User: What surface does this minibinder cover on its target, a YcxB family protein from Thalassotalea?

Target: MKFEHTFTLDKAHYQECFEQSDHLRQQGPKRYIKAVFLFALGFFISAANIEKLSGHLGYFFYVLGLVEILSVRFAKGWWVTRQMFSKAAGNEVALTIDQEGIHTKSDFVDNLLTWSDISASEVTDKGLILLLKVGGTSYLSRSVLSEQSYQFIVDKTTP

Starting binder: MPRRDRPLYVYDEEEELPFFAAKYRFFARLYILASGGPNPDDVRVILAVFLILFVAYYLEIRRRRRRR

This is the structural model for those sequences.
Amino acid sequence: MKFEHTFTLDKAHYQECFEQSDHLRQQGPKRYIKAVFLFALGFFISAANIEKLSGHLGYFFYVLGLVEILSVRFAKGWWVTRQMFSKAAGNEVALTIDQEGIHTKSDFVDNLLTWSDISASEVTDKGLILLLKVGGTSYLSRSVLSEQSYQFIVDKTTP
Amino acid sequence: MPRRDRPLYVYDEEEELPFFAAKYRFFARLYILASGGPNPDDVRVILAVFLILFVAYYLEIRRRRRRR
């Protein structure tokens, strides 16, 4: 059977993508370990008074530690902003779902994701995460799909 | 694969590596510029620290991938 849908790669789309896949990212205080290391290093260099090093090198590592904290704190906003600067952002995507796989087509993209490329699917609150055999994930919002196309994808990605 | 070729693509930890490297390279360049030019010993320490952070991050990404 063949299903056709369209949607726009807008800010709301990428925000939903991040939110629904965030559990796959590292969680908890371990996200800050690089910042802790950089702060400790900055303190050590400043306290050690090493003659060959600039007196302000320790401050450089403090700044990097702060940058790491901000990267963790604003990860969603940063990730969404990077997507919005891509060539594909803001474009309408034609989605075709059939027996071969999932075709995505826009002005900058023409891609086929075959059912054999997908190892599994994960149902989320608002959509469906597709785990790819080559690594990485894809996301389809339920709001883009019909009930029939949603169930077709689930049936194709279930062993 | 680059994310711009896969509009449904949401998450690949290896796609974060270039941005991680670019962030650190940018701030190192700012430091060298603000300090009036490269001090060779500062640069050696900075490069050593960056190598450690990059290798640790790469290995962490590989470890998490193997568990999936």

Advisor: Its two helices cover a largely hydrophobic helical face edged with charged residues, while its N-terminal loop runs along the target's strands. All structures and binding effects here are computed, and would take experiments to confirm.

User: What does Leu8Met do in the binder's loop?

Advisor: Leu8 rests against target Phe7, Thr104 and Leu140. The change is predicted to be harmless but brings no gain, so the starting design remains the current lead. Methionine only grazes target Thr104, suggesting that leucine's packing is dispensable.

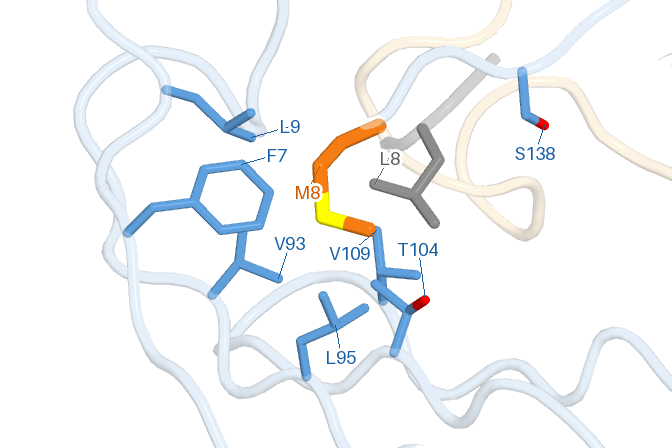
Leu8Met near target Phe7 and Thr104, with the old side chain gray, the new one orange and target residues blue. In every panel, a dashed line is a polar contact in that particular model; the text counts only contacts that most of the models share.

User: And Arg6Lys?

Advisor: This loop arginine just brushes target Leu132. Predicted binding is about the same, and the change is dropped. Lysine keeps the charge and is similarly peripheral, skimming target Val109.

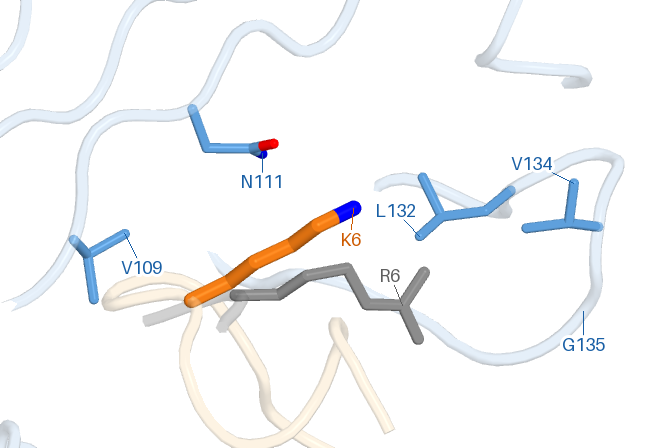
Arg6Lys near target Val109 and Leu132.

User: What about Arg4Glu + Leu8Arg + Leu53Met?

Advisor: In the loop, Arg4 grazes target Val109 and Leu8 meets the strands; in the second helix, Leu53 contacts target Phe37 and Leu38. The calculation has no real preference, so the lead stands. Glu4 stays marginal, Arg8 shifts to target Leu9, Tyr14 and Ala88, and Met53 adds target Lys34, apparently without net benefit.

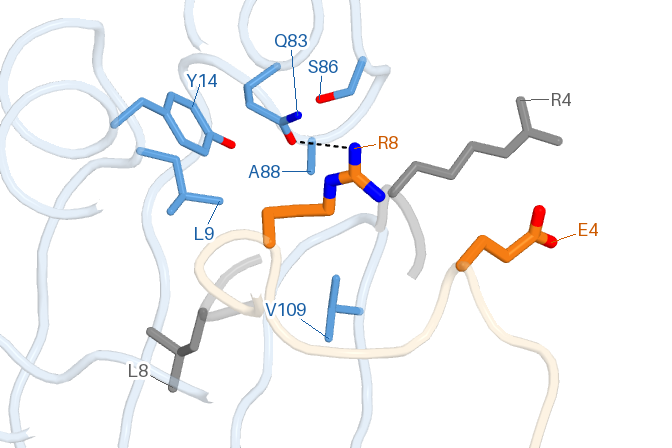
Leu8Arg + Arg4Glu near target Leu9, Tyr14 and Val109, with the old binder overlaid on the new pose.

User: How does Phe19Val fare?

Advisor: Phe19, in the first helix, lies against target Arg82. Valine outperforms it in silico, giving a new lead. It still contacts Arg82, while binder Glu16 loses its salt bridge there and binder Arg65 gains a hydrogen bond to the backbone of target Val134. The ring seems unnecessary, though these contacts do not clearly explain the gain.

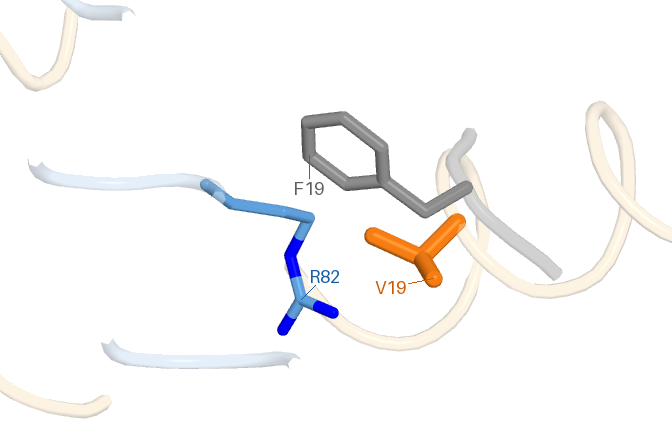
Phe19Val beside target Arg82.

User: What happens with Lys23Ser + Asp42Gln + Arg68Gln?

Advisor: Lys23, in the first helix, contacts target Val67, forms a salt bridge with Glu68 and hydrogen-bonds to Ser71. Asp42, in the second, bonds to target Ser54's side chain and backbone, and terminal Arg68 to target Gly136's backbone. Predicted binding is much weaker, and the set is discarded. All those polar links vanish, a likely cause, though no single change can be blamed.

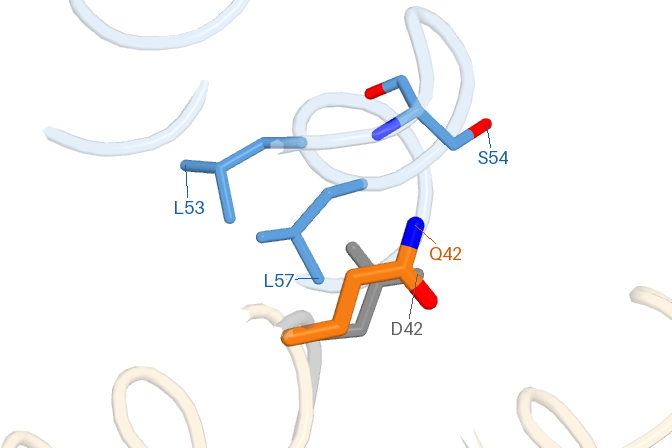
Asp42Gln near target Leu53, Ser54 and Leu57.

User: And Val10Ala + Asn39Pro + Leu53Met?

Advisor: Val10, in the loop, touches target Cys17, Trp79, Ser138 and Tyr139 and pairs backbones with Thr137. Asn39, between the helices, bonds to target Lys52's backbone, and Leu53 meets target Phe37. This step is favored by the calculation, so all three join Val19 in the current lead. Ala10 keeps the pairing, Pro39 rests on target Ser54, and Met53 spans target Lys34, Phe37 and Leu38. A closer strand fit, a stiffer turn or broader packing could each contribute.

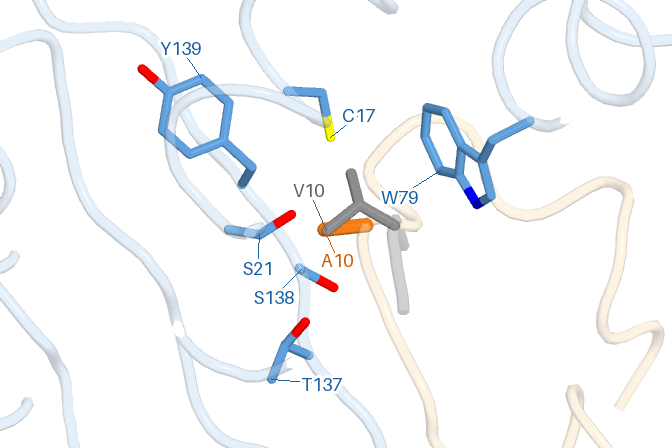
Val10Ala near target Trp79, Thr137 and Ser138.

User: What does Asp42Trp do?

Advisor: Asp42 hydrogen-bonds to target Ser54 and leans on Leu57. The change is predicted to be very harmful and is rejected. No reliable pose emerges; plausibly, a bulky indole cannot replace a small carboxylate that accepts hydrogen bonds.

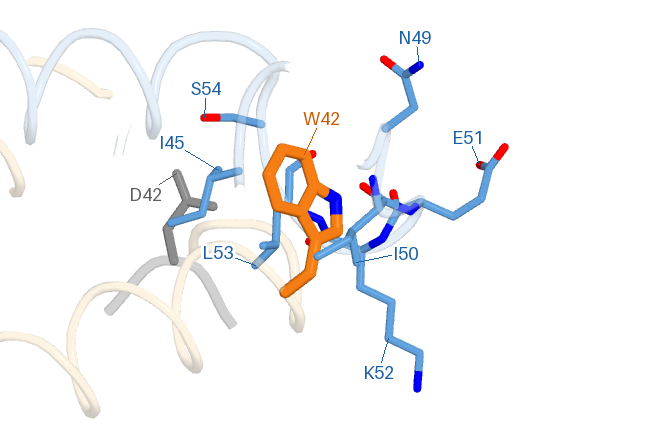
Asp42Trp overlaid on the earlier pose, near target Lys52, Leu53 and Ser54.

User: How about Ala10Lys?

Advisor: Ala10 sits against target Thr137 and Ser138. Lysine underperforms in silico, so alanine stays. The backbone bond to target Thr137 disappears, and pairing with target Tyr139 slips from binder Leu8 to Tyr9. The long, charged side chain probably disturbs the loop's alignment.

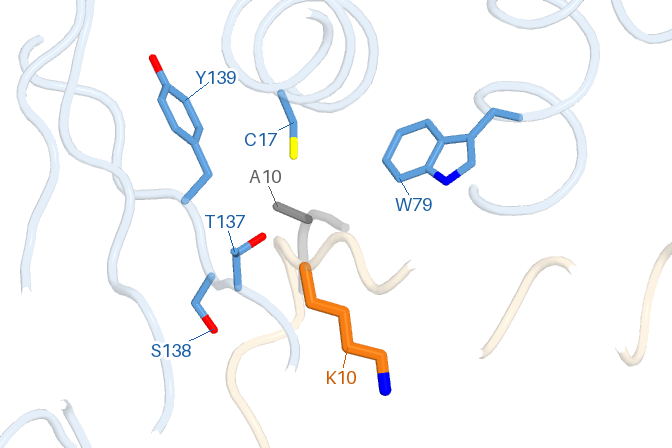
Ala10Lys near target Thr137, Ser138 and Tyr139.

User: What comes of Lys23Leu + Tyr24Asp + Tyr31Ile?

Advisor: Along the first helix, Lys23 and Tyr24 both engage target Glu68, while Tyr31 bonds to target Ser54 and lies against His56, Leu57 and Phe60. The set is strongly disfavored by the calculation and dropped. Without a dependable pose, one can only infer that losing aromatic packing and replacing Glu68's partners with leucine and an acid are costly.

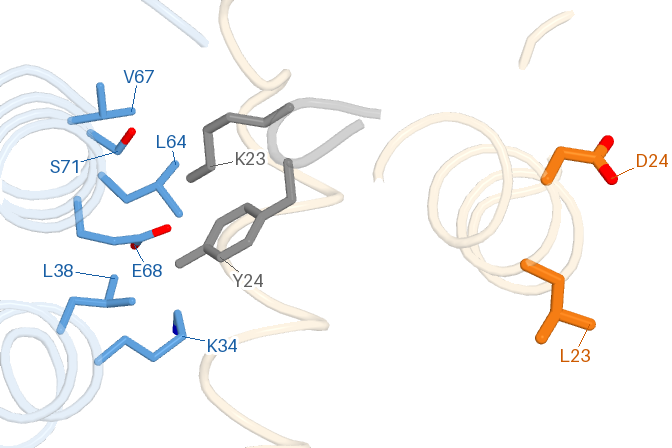
Tyr24Asp + Lys23Leu overlaid on the earlier pose, near target Leu64, Glu68 and Ser71.

User: What does Leu8Met do on the current lead?

Advisor: Here Leu8 touches target Phe7 and Leu140 and pairs backbones with Tyr139. Predicted binding hardly moves, so leucine stays. Methionine keeps the pairing and reaches target Ile102, Thr104, Ser138 and Leu140, seemingly an even hydrophobic trade.

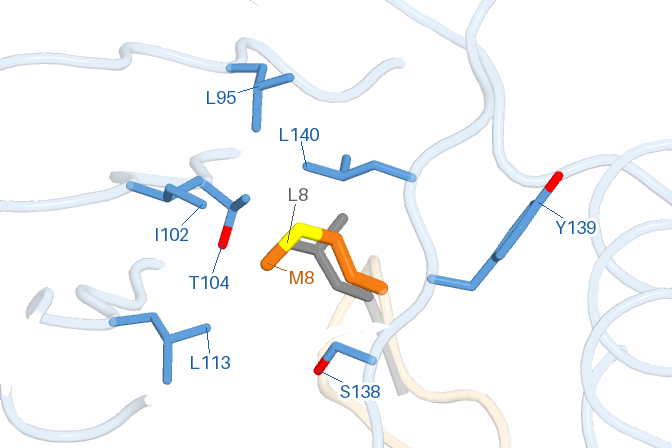
Leu8Met near target Ile102, Tyr139 and Leu140.

User: And Asp5Pro + Asp41Ala + Ile52Phe?

Advisor: Loop residue Asp5 skims target Val109; in the second helix, Asp41 touches target Lys52 and Ile52 has no steady partner. The step is predicted to be harmless, leaving the lead unchanged. Pro5 meets target Leu132, Ala41 keeps target Lys52, and Phe52 reaches target Phe37. Losses elsewhere may offset this added packing.

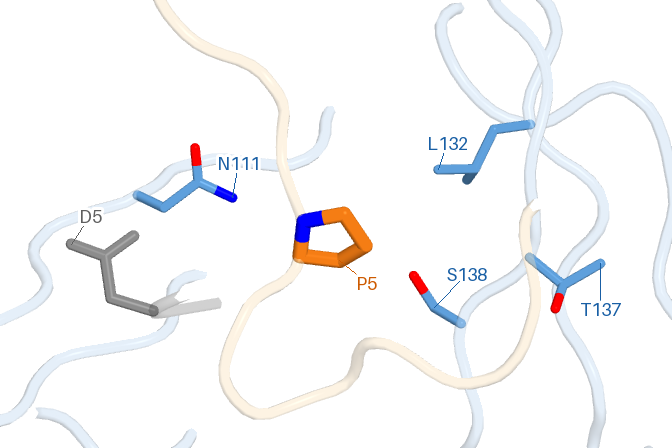
Asp5Pro near target Leu132, with the old binder overlaid on the new pose.

User: What about Glu60Arg?

Advisor: Glu60, in the second helix, only brushes target Gln26. Predicted binding is weaker with arginine, so glutamate stays. The new positive charge sits near target Lys34, making repulsion a likely reason.

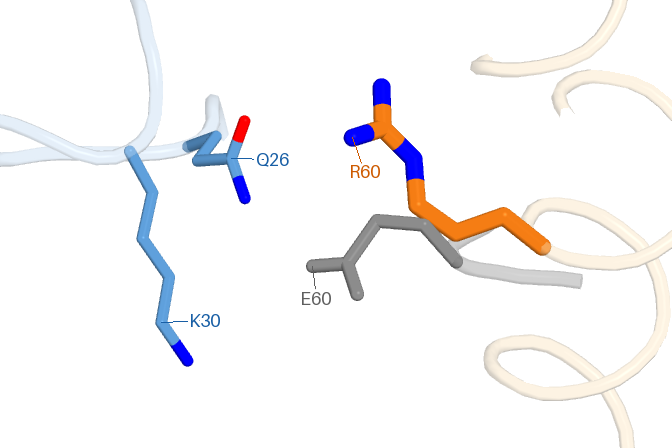
Glu60Arg near target Gln26 and Lys30.

User: How does Pro7Gly + Leu8Met + Val45Ile compare?

Advisor: Pro7 rests on target Val93, Thr104 and Val109, Leu8 on target Phe7 and Leu140, and second-helix Val45 on target Leu53, Leu57 and Phe61. The variant roughly ties in silico and is not kept. Glycine makes only light contact, but Met8 preserves the backbone pairing and Ile45 keeps valine's partners, which may suffice.

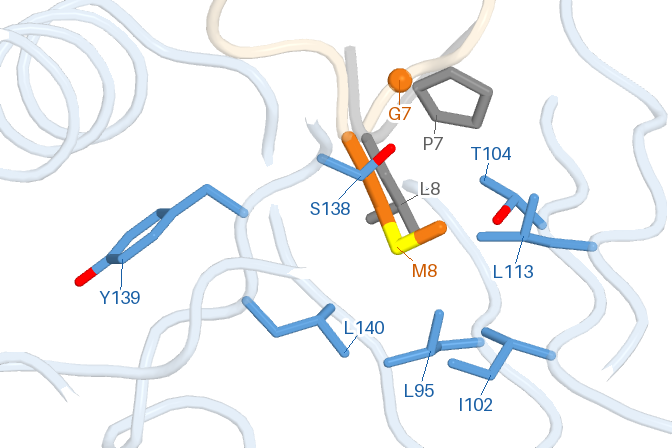
Leu8Met + Pro7Gly near target Ile102, Thr104 and Leu140.

User: What happens with Asp5Arg + Val19Glu + Ile46Phe?

Advisor: Asp5 grazes target Val109, Val19 touches target Arg82, and second-helix Ile46 nestles against target Leu57 and Phe60. The combination underperforms badly in silico and is discarded. No trustworthy pose remains. Crowding by Phe46 is one possibility, but the effects cannot be separated.

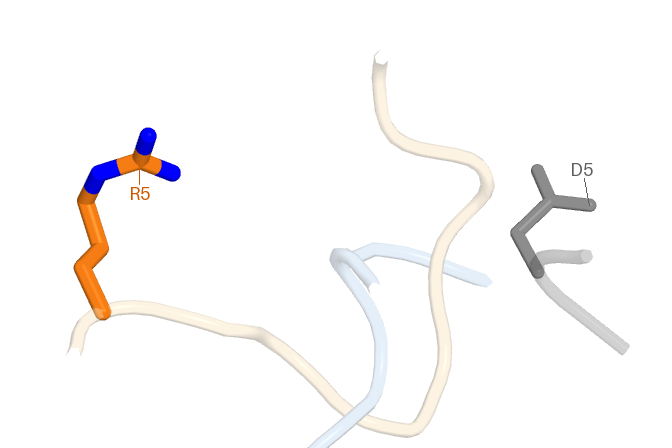
Asp5Arg overlaid on the earlier pose, with no target residue close enough to draw.

User: And Asp12Glu + Glu60Tyr + Arg64Ala?

Advisor: Loop residue Asp12 contacts target Gly136, while Glu60 and Arg64 skim target Gln26. This step is disfavored by the calculation, so the lead holds. Glu12 and Tyr60 keep similar contacts and Ala64 has no steady one, which does little to explain the decline.

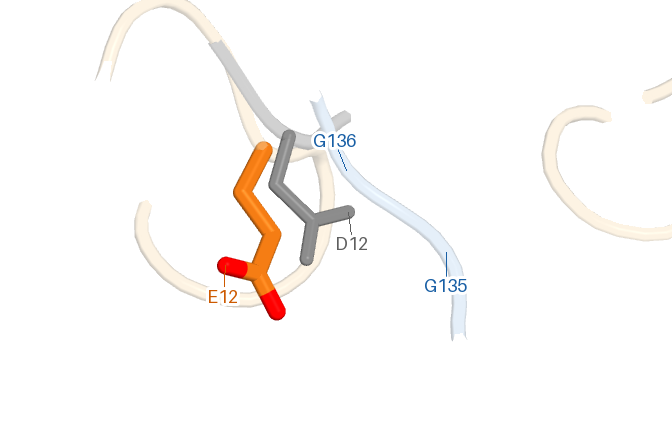
Asp12Glu beside target Gly135 and Gly136.

User: What about Tyr11Ser + Val19Lys + Glu60Trp?

Advisor: Tyr11, in the loop, lies against target Leu24 and Arg25 and pairs backbones with Thr137. Val19 meets target Arg82, and Glu60 brushes target Gln26. Predicted binding is far weaker, and none is kept. Ser11 trades tyrosine's contacts for target Gly136, Lys19 puts positive charge beside target Arg82, and Trp60 stays marginal. Lost anchoring and repulsion may both contribute.

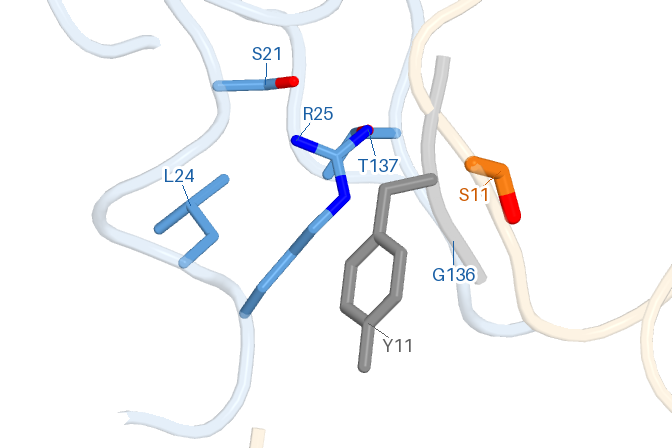
Tyr11Ser near target Leu24, Arg25 and Thr137.

User: How does Leu8Ser + Tyr11Glu + Tyr57Gln do?

Advisor: Leu8 and Tyr11 supply packing and backbone bonds, the latter to target Tyr139 and Thr137; second-helix Tyr57 grazes target Lys34. The set is predicted to be harmful and is dropped. Glu11 gains a salt bridge to target Arg25 and Gln57 a hydrogen bond to target Lys34, but the loop's lost pairing and packing probably outweigh them.

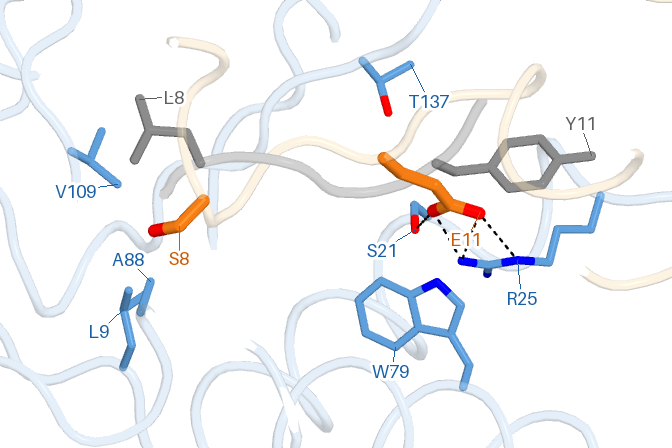
Tyr11Glu + Leu8Ser near target Leu9, Arg25 and Thr137.

User: And Pro7Ser?

Advisor: Pro7 sits on target Val93, Thr104 and Val109. Predicted binding is essentially unchanged, so proline stays. Serine contacts target Leu9 instead, suggesting that this part of the loop is adaptable.

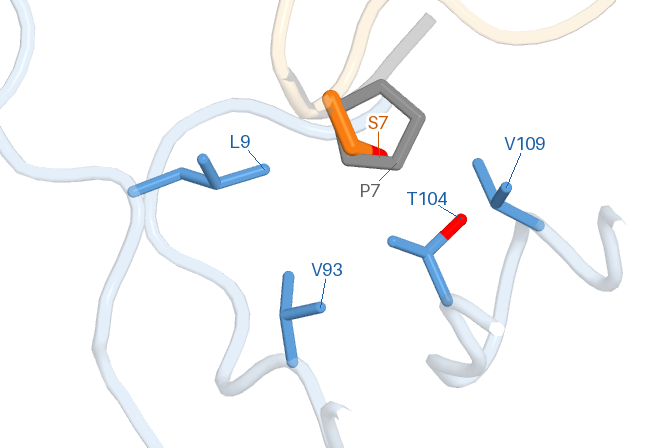
Pro7Ser near target Leu9, Val93, Thr104 and Val109.

User: Which design comes out best overall?

Advisor: The one carrying Val10Ala + Phe19Val + Asn39Pro + Leu53Met, which outperforms the start in silico and has a confidently modelled interface.

Final binder: MPRRDRPLYAYDEEEELPVFAAKYRFFARLYILASGGPPPDDVRVILAVFLIMFVAYYLEIRRRRRRR

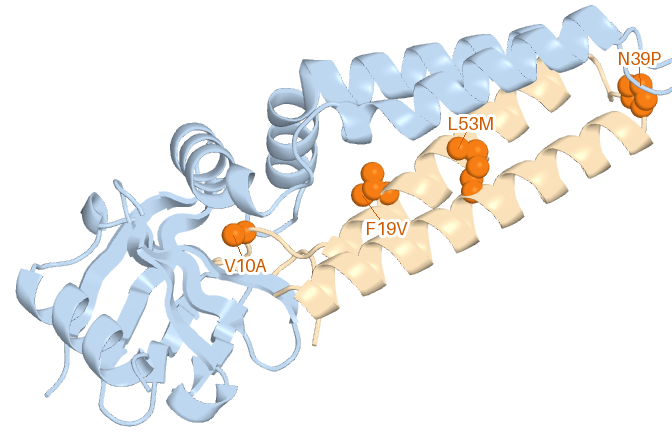
The whole final complex, with the target pale blue, the binder pale orange and the changed side chains as orange spheres.

User: What does this target want from a binder?

Advisor: The predictions favor a hydrophobic face with polar anchors. Binder aromatics at 24, 27, 31 and 50 and nonaromatic hydrophobic residues at 45, 46, 49 and 53 cover the target helices around Phe37, Leu57, Phe60 and Leu64. Binder Asp42 supplies a compact acceptor for target Ser54, and binder Lys23 a positive partner for target Glu68, though Lys23 is only altered alongside other residues.

They also favor a loop whose backbone pairs with target Thr137 and Tyr139, with leucine or methionine at binder position 8, a small residue at 10 and tyrosine at 11. Valine is preferred at 19, while 6 and 7 look tolerant.

The calculation disfavors tryptophan at 42, lysine at 10 and arginine at 60 near target Lys34. Combined changes argue less directly against charge at 19, extra bulk at 46 and removing the tyrosines at 11, 24 and 31.